# Minibinder design against the probable chemoreceptor glutamine deamidase CheD from Alishewanella

Target sequence: MNKNVFLKPGEWFFGKGQGKVSTILGSCVSVVLWHPEKHVLGVSHILLPNHQQSAMPLSCVKKSDLNGRFADDLMKIFQLEIALFGIKASEFKAYLIGGGNMFPHAQKAPGIGEKNIERCLSLLGALNIPVQSTDVGGPLYRRLTVDIASGHFSIEQSEVNRFELLFA

Starting binder sequence: MSRVERAIRRFVRAAARLARSKRVKALILELPEGEYNAISPSMLPPNISPEELERFLVRLHRRFGLERVEVLFEDGTEVEVDLREVER

Here is the predicted structure of the unmutated complex.
């Protein structure tokens, strides 16, 4: 049977199998990791860039102590999963999707979407995971669907017209 | 006043009380079909009043079917309301 998984913020998929993983991304981002030879897939739904920086070594961190709503923690979860497969992180290809600007009439400060994009790129760089492509930003929300067996994904974009809600 | 409007008002008042001593990290909106959006305080009008936030959330519910809203504070404190449970 195909497994169909829908990710809410903080949820993630990591592994092999059949079926689809999907999610909807407003200001949230998805880091998608694909290992083209071993066919291992990682998909995430990250809500916020970080909450609290921990200096603890990764060997002291349990997945149950991590909150996947935050990019920092989600990437630690992925590191732990990668280690369980005995694969180097740098062998994965990364894709970054989402980080839309849901309030295009908001003032000049960077929104959470932009901060998520920047944080994820920084984390991927620190892990030496090459970013193959991005589909990020803009006044768009996105529906992402990833085929687990192949790592192929599709993105359906929709324009956001909600600017009046910020100032009314 | 509808049950939803009263629930939103109670939520905003609770969040405002905590905001006197805690720094807000994000306002998190759950919309239908699993759409989530996070708003930082810098994306809101400066010095937004509780009444203004209440009106914004009421309008968001009426226009787009806001299902749940949460305020997350920097110290990890959370206040939330699930508007699906308020309606019958």
């Amino acid at each position: 049977m195909n497994k169909n998984v829908f990710l809410k913020p903080g949820e993630w998929f990591f592994g092999k199998g059949q079926g689809k993983v999907s999610t909807i991304l407003g200001s949230c981002v998805s880091v998608v990791l694909w290992h083209p030879e071993k066919h291992v897939l990682g998909v995430s739904h990250i809500l916020l860039p970080n909450h609290q920086q921990s200096a603890m070594p990764l060997s002291c961190v349990k997945k149950s102590d991590l909150n996947g709503r935050f990019a920092d923690d989600l990437m630690k979860i992925f590191q732990l999963e990668i280690a369980l497969f005995g694969i180097k992180a740098s062998e994965f290809k990364a894709y970054l999707i989402g980080g839309g600007n849901m309030f295009p009439h908001a003032q000049k400060a960077p929104g959470i979407g932009e901060k998520n994009i920047e944080r994820c790129l920084s984390l991927l760089g620190a892990l030496n995971i090459p970013v193959q492509s991005t589909d990020v930003g803009g006044p768009l929300y996105r529906r992402l669907t990833v085929d687990i067996a192949s790592g192929h994904f599709s993105i359906e974009q929709s324009e956001v017209n909600r600017f009046e809600l910020l100032f009314a | 006043m509808s049950r939803v409007e009263r629930a939103i008002r109670r939520f905003v008042r609770a969040a405002a009380r905590l905001a006197r001593s805690k720094r807000v990290k994000a306002l998190i909106l759950e919309l239908p079909e699993g759409e989530y959006n996070a708003i930082s305080p810098s994306m809101l009008p400066p010095n937004i009043s509780p009444e203004e936030l209440e009106r914004f959330l009421v309008r968001l519910h009426r226009r787009f079917g806001l299902e749940r809203v949460e305020v997350l504070f920097e110290d990890g404190t959370e206040v939330e309301v699930d508007l699906r449970e308020v309606e019958r």

All structures and binding outcomes described here were predicted by computation, and none came from an experiment.

## Trial 1: p.Ala38Tyr

With p.Ala38Tyr, the binder was far less likely to bind, by the model. Ala38, in the binder's second strand, had made a backbone hydrogen bond to target Ser27 and nestled against target Leu47 and Ile112. The mutant could not be placed reliably on the target, probably because an aromatic ring needed more room than this spot offered.

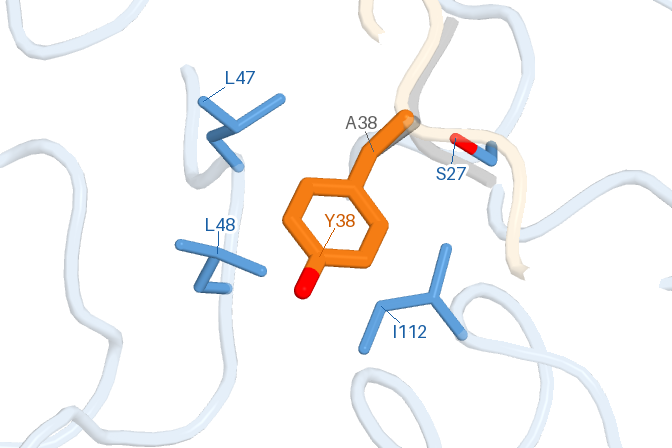
The site of p.Ala38Tyr with target Ser27, Leu47 and Ile112, showing the old side chain in gray, the new one in orange and target residues in blue. Dashes in these pictures mark polar contacts in a single prediction; the description keeps to bonds found in a majority of the models.

## Trial 2: p.Ser40Lys and p.Phe64His

Together, p.Ser40Lys and p.Phe64His were predicted to be harmful. In a binder loop, Lys40 kept the serine's contact with target Ile112 but brought a positive charge near target Lys115. In the second helix, His64 lay against target Arg162, as phenylalanine had. Repulsion was a plausible cause, although the histidine may have contributed.

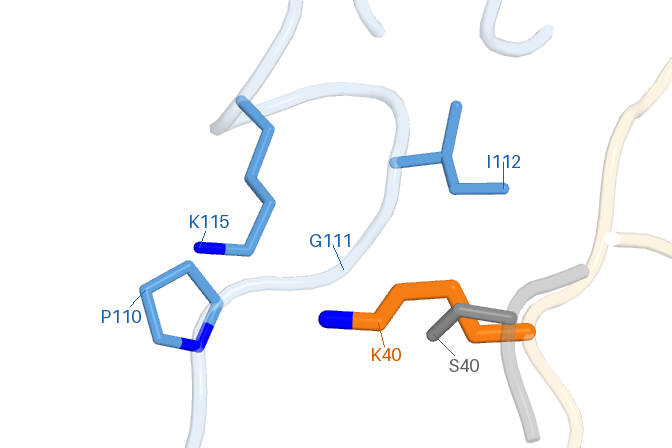
p.Ser40Lys beside target Ile112 and Lys115.

## Trial 3: p.Asn37Gln and p.Ala38Leu

Predicted affinity fell sharply with p.Asn37Gln and p.Ala38Leu. Gln37 still touched target Met102 but lost the asparagine's hydrogen bond to the target Ser27 backbone. Leu38 reached target Leu48 as well as Leu47 and Ile112, yet lost its own backbone bond to Ser27. The larger side chains may have pried the strand from this loop, at a cost the extra packing could not repay.

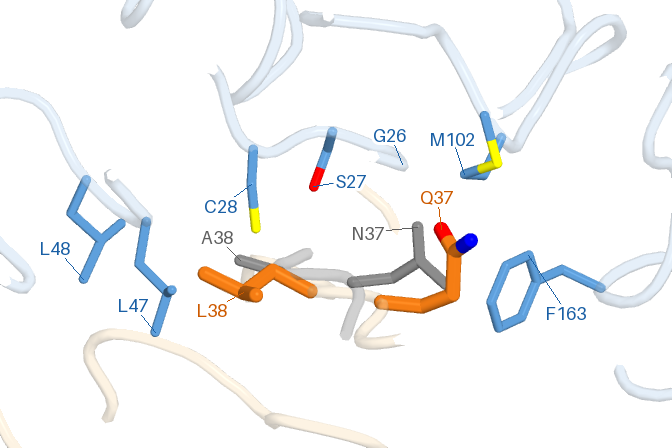
p.Asn37Gln and p.Ala38Leu with target Ser27, Leu47, Leu48 and Met102.

## Trial 4: p.Ala38Tyr and p.Phe64Glu

Combining p.Ala38Tyr with p.Phe64Glu was predicted to destabilize the complex severely. No dependable binding arrangement emerged. Tyr38 alone had done the same, so the trial revealed little about glutamate at binder position 64.

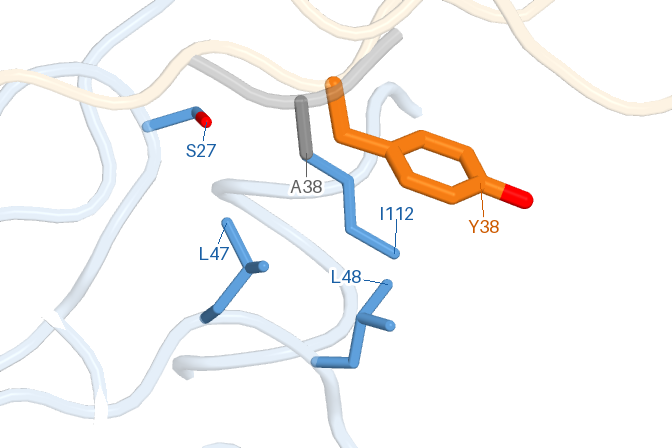
The site of p.Ala38Tyr among target Ser27, Leu47, Leu48 and Ile112.

## Trial 5: p.Ser40Lys and p.Glu70Asp

The pair p.Ser40Lys and p.Glu70Asp lowered predicted affinity. Lys40 again sat close to the like charge of target Lys115. In the binder's third strand, the shorter Asp70 only grazed target Arg69, with which glutamate had formed a salt bridge. Two setbacks with Lys40 cast suspicion on it, but it was never tested alone.

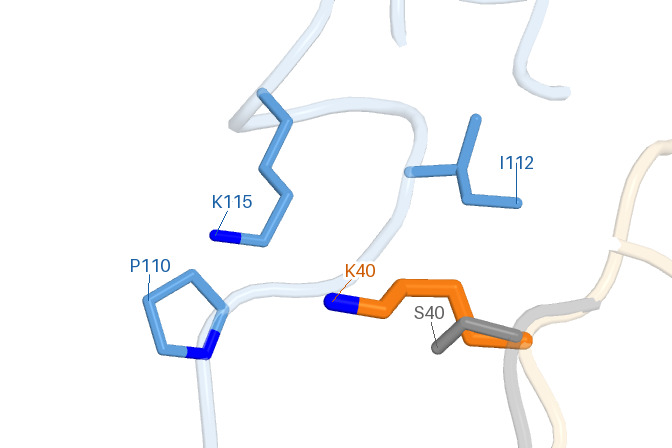
p.Ser40Lys near target Pro110, Ile112 and Lys115.

## Trial 6: p.Glu33Val and p.Leu60Tyr

The model judged a binder carrying p.Glu33Val and p.Leu60Tyr less likely to bind. Loop residue 33 traded a salt bridge with target Arg143 for contact with target Ile24, which binder Glu35 stopped touching. In the second helix, Tyr60 reached target Phe103, Arg162 and Leu165, where leucine had made no lasting contact. The lost bridge may have outweighed these gains, or the ring may have fitted poorly.

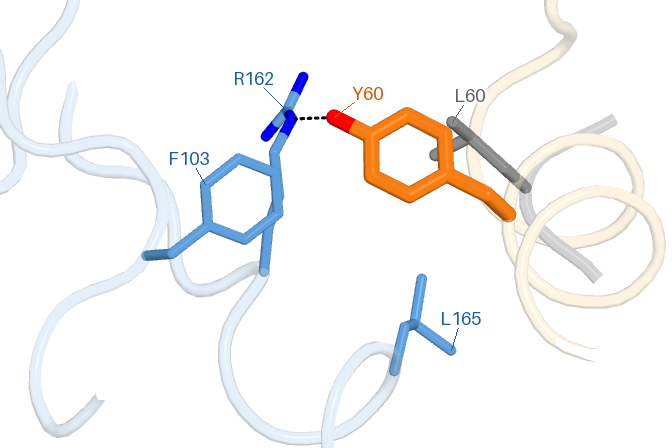
p.Leu60Tyr with target Phe103, Arg162 and Leu165.

## Trial 7: p.Leu31Pro

The mutation p.Leu31Pro was predicted to destabilize the complex. Leu31, in the binder's first strand, had merely brushed target Arg162, but with proline there, binder Glu35 left target Ile24 and binder Asn37 lost its bond to target Ser27. Proline lacks an amide hydrogen and restricts the backbone, so it probably disturbed the neighboring strand.

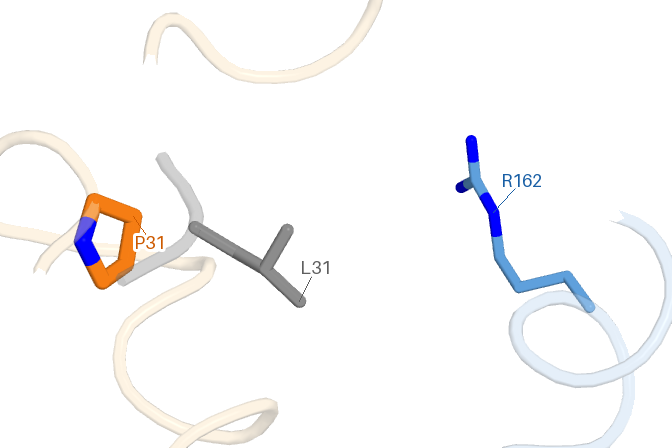
p.Leu31Pro near target Arg162.

## Trial 8: p.Met43Gln and p.Phe64Met

Predicted affinity rose with p.Met43Gln and p.Phe64Met. Loop residue Met43 had rested on target Phe103 and Gly111. Glutamine gave up the first contact, kept the second and added a hydrogen bond to the target Ile112 backbone. Met64 lay against target Phe163 instead of Arg162, a reasonable partner for a flexible nonpolar chain. Either mutation could have supplied the gain, and both entered the parent sequence.

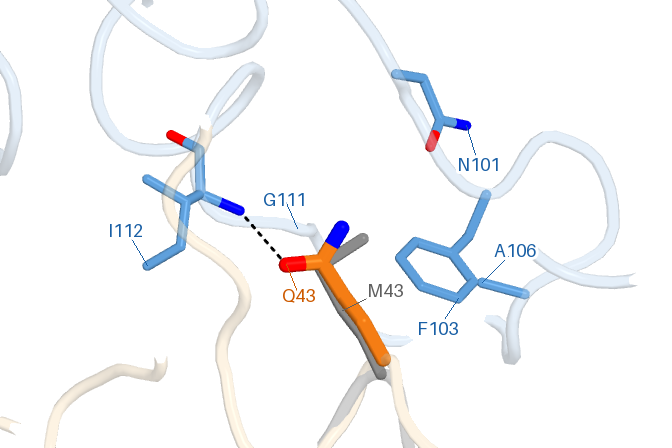
p.Met43Gln with target Phe103, Gly111 and Ile112.

## Trial 9: p.Lys25Arg

By the model, p.Lys25Arg was harmless but brought no benefit. Both residues, from the binder's first strand, hydrogen-bonded to the backbone of target Asn50, suggesting that either long, basic side chain could serve. The parent sequence kept lysine.

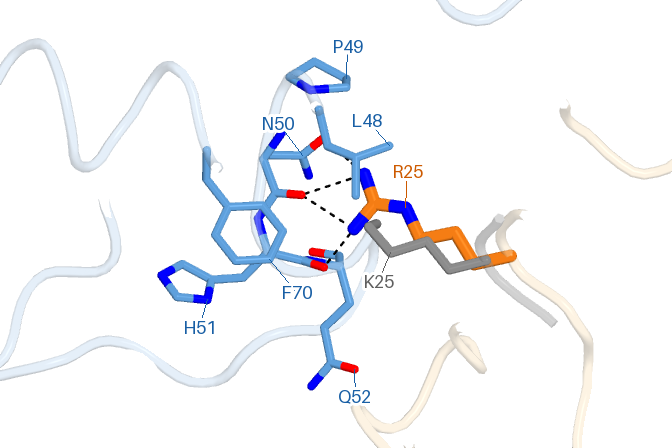
p.Lys25Arg beside target Asn50 and its neighbors.

## Trial 10: p.Tyr36Phe and p.Ala38Ser

Introducing p.Tyr36Phe and p.Ala38Ser was predicted to be harmful. In the binder's second strand, Phe36 retained target Pro9 and also touched Lys8. Ser38 kept alanine's contacts and added a hydrogen bond to the target Leu47 backbone, so the contacts did not explain the decline. Placing a hydroxyl among nonpolar residues may have been costly, as may removing the tyrosine's.

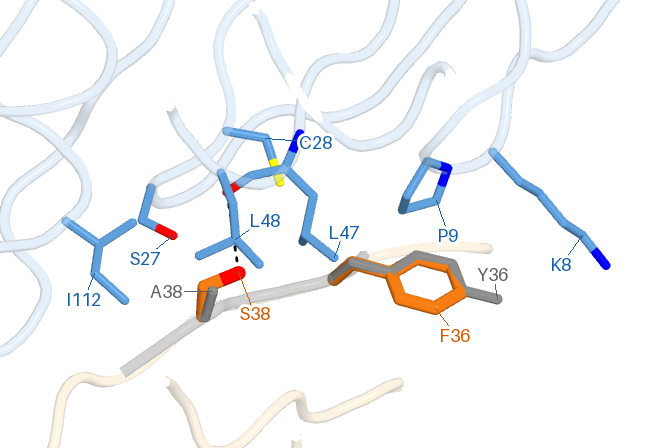
p.Tyr36Phe and p.Ala38Ser with target Lys8, Pro9, Ser27, Leu47 and Ile112.

## Trial 11: p.Ile28Glu

A large fall in predicted affinity followed p.Ile28Glu. Ile28, in the binder's first strand, had packed against target Leu47. Glutamate stayed against that leucine and even formed a salt bridge with target Arg69. The bridge probably could not compensate for putting a charge on a hydrophobic surface and losing a good strand-forming residue.

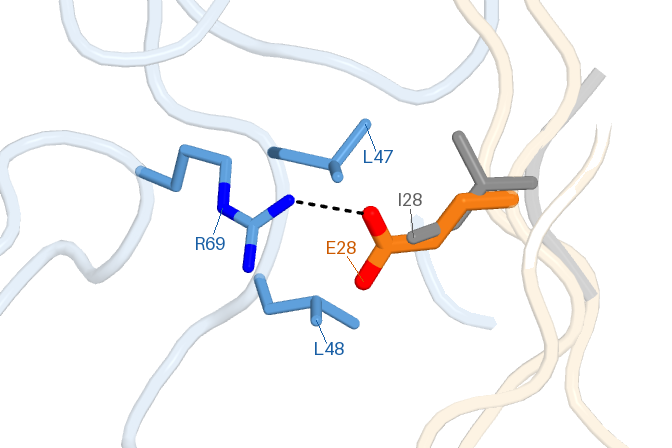
p.Ile28Glu with target Leu47, Leu48 and Arg69.

## Trial 12: p.Leu44Ser

With p.Leu44Ser, the design became less likely to bind, by the model. The binder's loop leucine had leaned on target Phe167, whereas serine only skimmed target Gln107. A small polar side chain presumably left that aromatic ring less well covered.

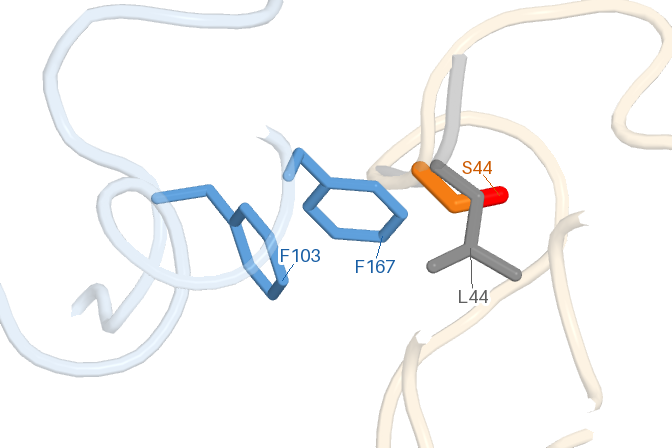
p.Leu44Ser near target Phe103 and Phe167.

## Trial 13: p.Arg59Lys

Predicted affinity held roughly steady with p.Arg59Lys. Like arginine, the lysine in the binder's second helix lay against target Leu166 and hydrogen-bonded to its backbone. An additional bond to the target Ala168 backbone brought no evident advantage, perhaps because a chain end is mobile and exposed. Arg59 was retained.

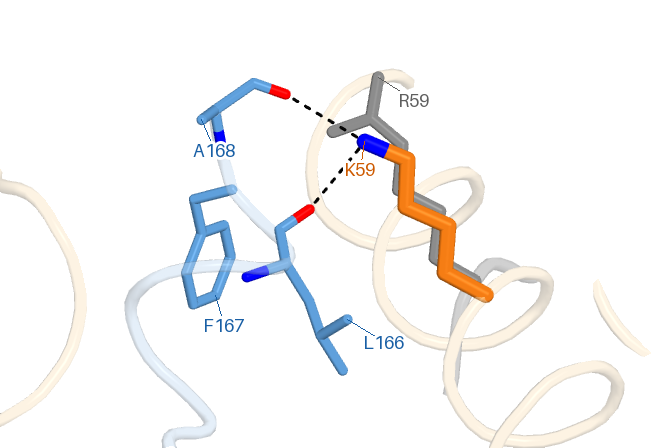
p.Arg59Lys with target Leu166, Phe167 and Ala168.

## Trial 14: p.Glu78Arg

The charge reversal p.Glu78Arg was predicted to be essentially neutral. In the binder's fourth strand, it replaced a salt bridge to target Arg69 with two positive charges close together. That bridge apparently contributed little, possibly because water screened it. Glu78 stayed in the parent sequence.

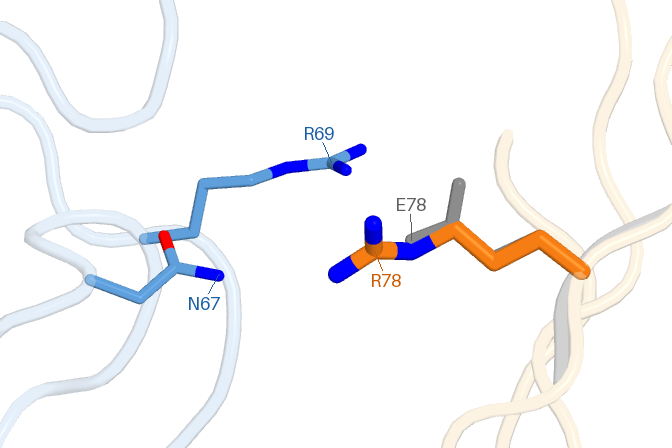
p.Glu78Arg near target Asn67 and Arg69.

## Trial 15: p.Glu35Leu

The mutation p.Glu35Leu was predicted to stabilize the complex. In the parent sequence, Glu35 of the binder's second strand had lain against target Ile24 with no salt bridge to satisfy its charge. Leucine kept that contact and added target Tyr141, likely a better match for this hydrophobic patch. It was carried forward.

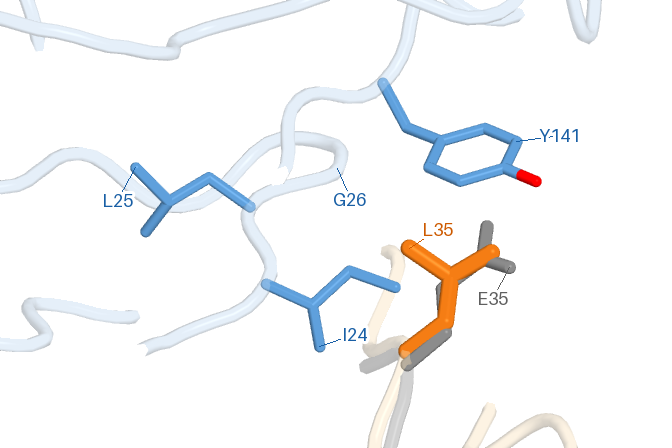
p.Glu35Leu with target Ile24 and Tyr141.

## Trial 16: p.Ile39Ser and p.Gln43Val

The combination of p.Ile39Ser and p.Gln43Val was predicted to be very harmful. Ile39, in the binder's second strand, had packed against target Phe103, which serine scarcely reached. Val43 touched Phe103 but lost target Gly111 and the hydrogen bond to Ile112. Binder Leu44, Pro45 and Ile48 all came away from target Phe167, suggesting that the whole loop had shifted, though neither mutation could be blamed individually.

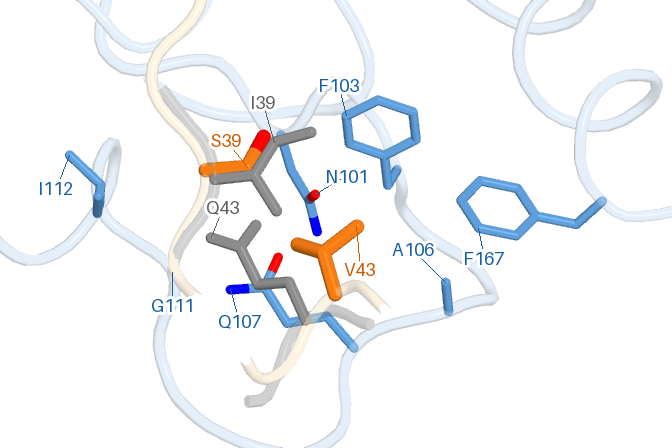
p.Ile39Ser and p.Gln43Val with target Phe103, Gly111, Ile112 and Phe167.

## The final design

The best design came from trial 15 and carried p.Glu35Leu, p.Met43Gln and p.Phe64Met. By the model, it was far more likely to bind than the starting binder, and its interface was predicted with confidence.

Final binder sequence: MSRVERAIRRFVRAAARLARSKRVKALILELPEGLYNAISPSQLPPNISPEELERFLVRLHRRMGLERVEVLFEDGTEVEVDLREVER

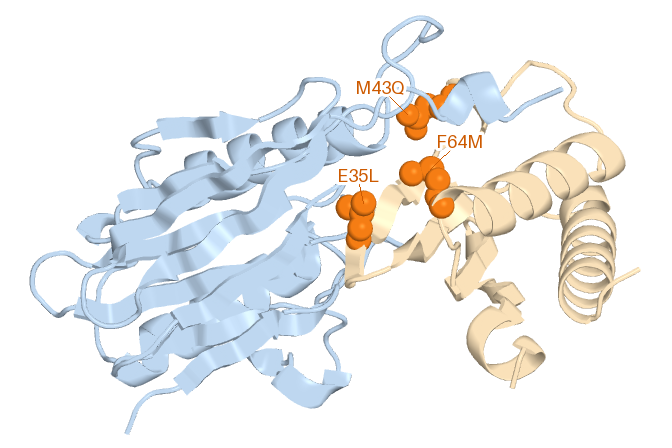
The final complex, with the target in pale blue, the binder in pale orange and the side chains that differ from the start as orange spheres.

## What this target wants from a binder

The predictions favored a binder strand held close to target Ser27, with hydrogen bonds from Asn37 and the backbone of a small, nonpolar Ala38. They also favored hydrophobic side chains on hydrophobic patches: binder Ile28 on target Leu47, binder Leu35 on target Ile24 and Tyr141, and binder Leu44 on target Phe167.

Evidence from paired mutations was less direct. It supported binder Ile39 on target Phe103, binder Gln43 bonding to the target Ile112 backbone, and binder Met64 on target Phe163. It also argued for keeping binder Glu33 and Glu70, which paired with target Arg143 and Arg69. Either lysine or arginine suited binder positions 25 and 59, and position 78 tolerated either charge.

In the binder, the predictions disfavored bulk at 38, proline at 31, a negative charge at 28 or 35, a small polar residue at 44 and, more tentatively, a positive charge at 40. Added hydrogen bonds or salt bridges did not reliably raise predicted affinity, particularly when they put polar groups against the target's nonpolar surfaces.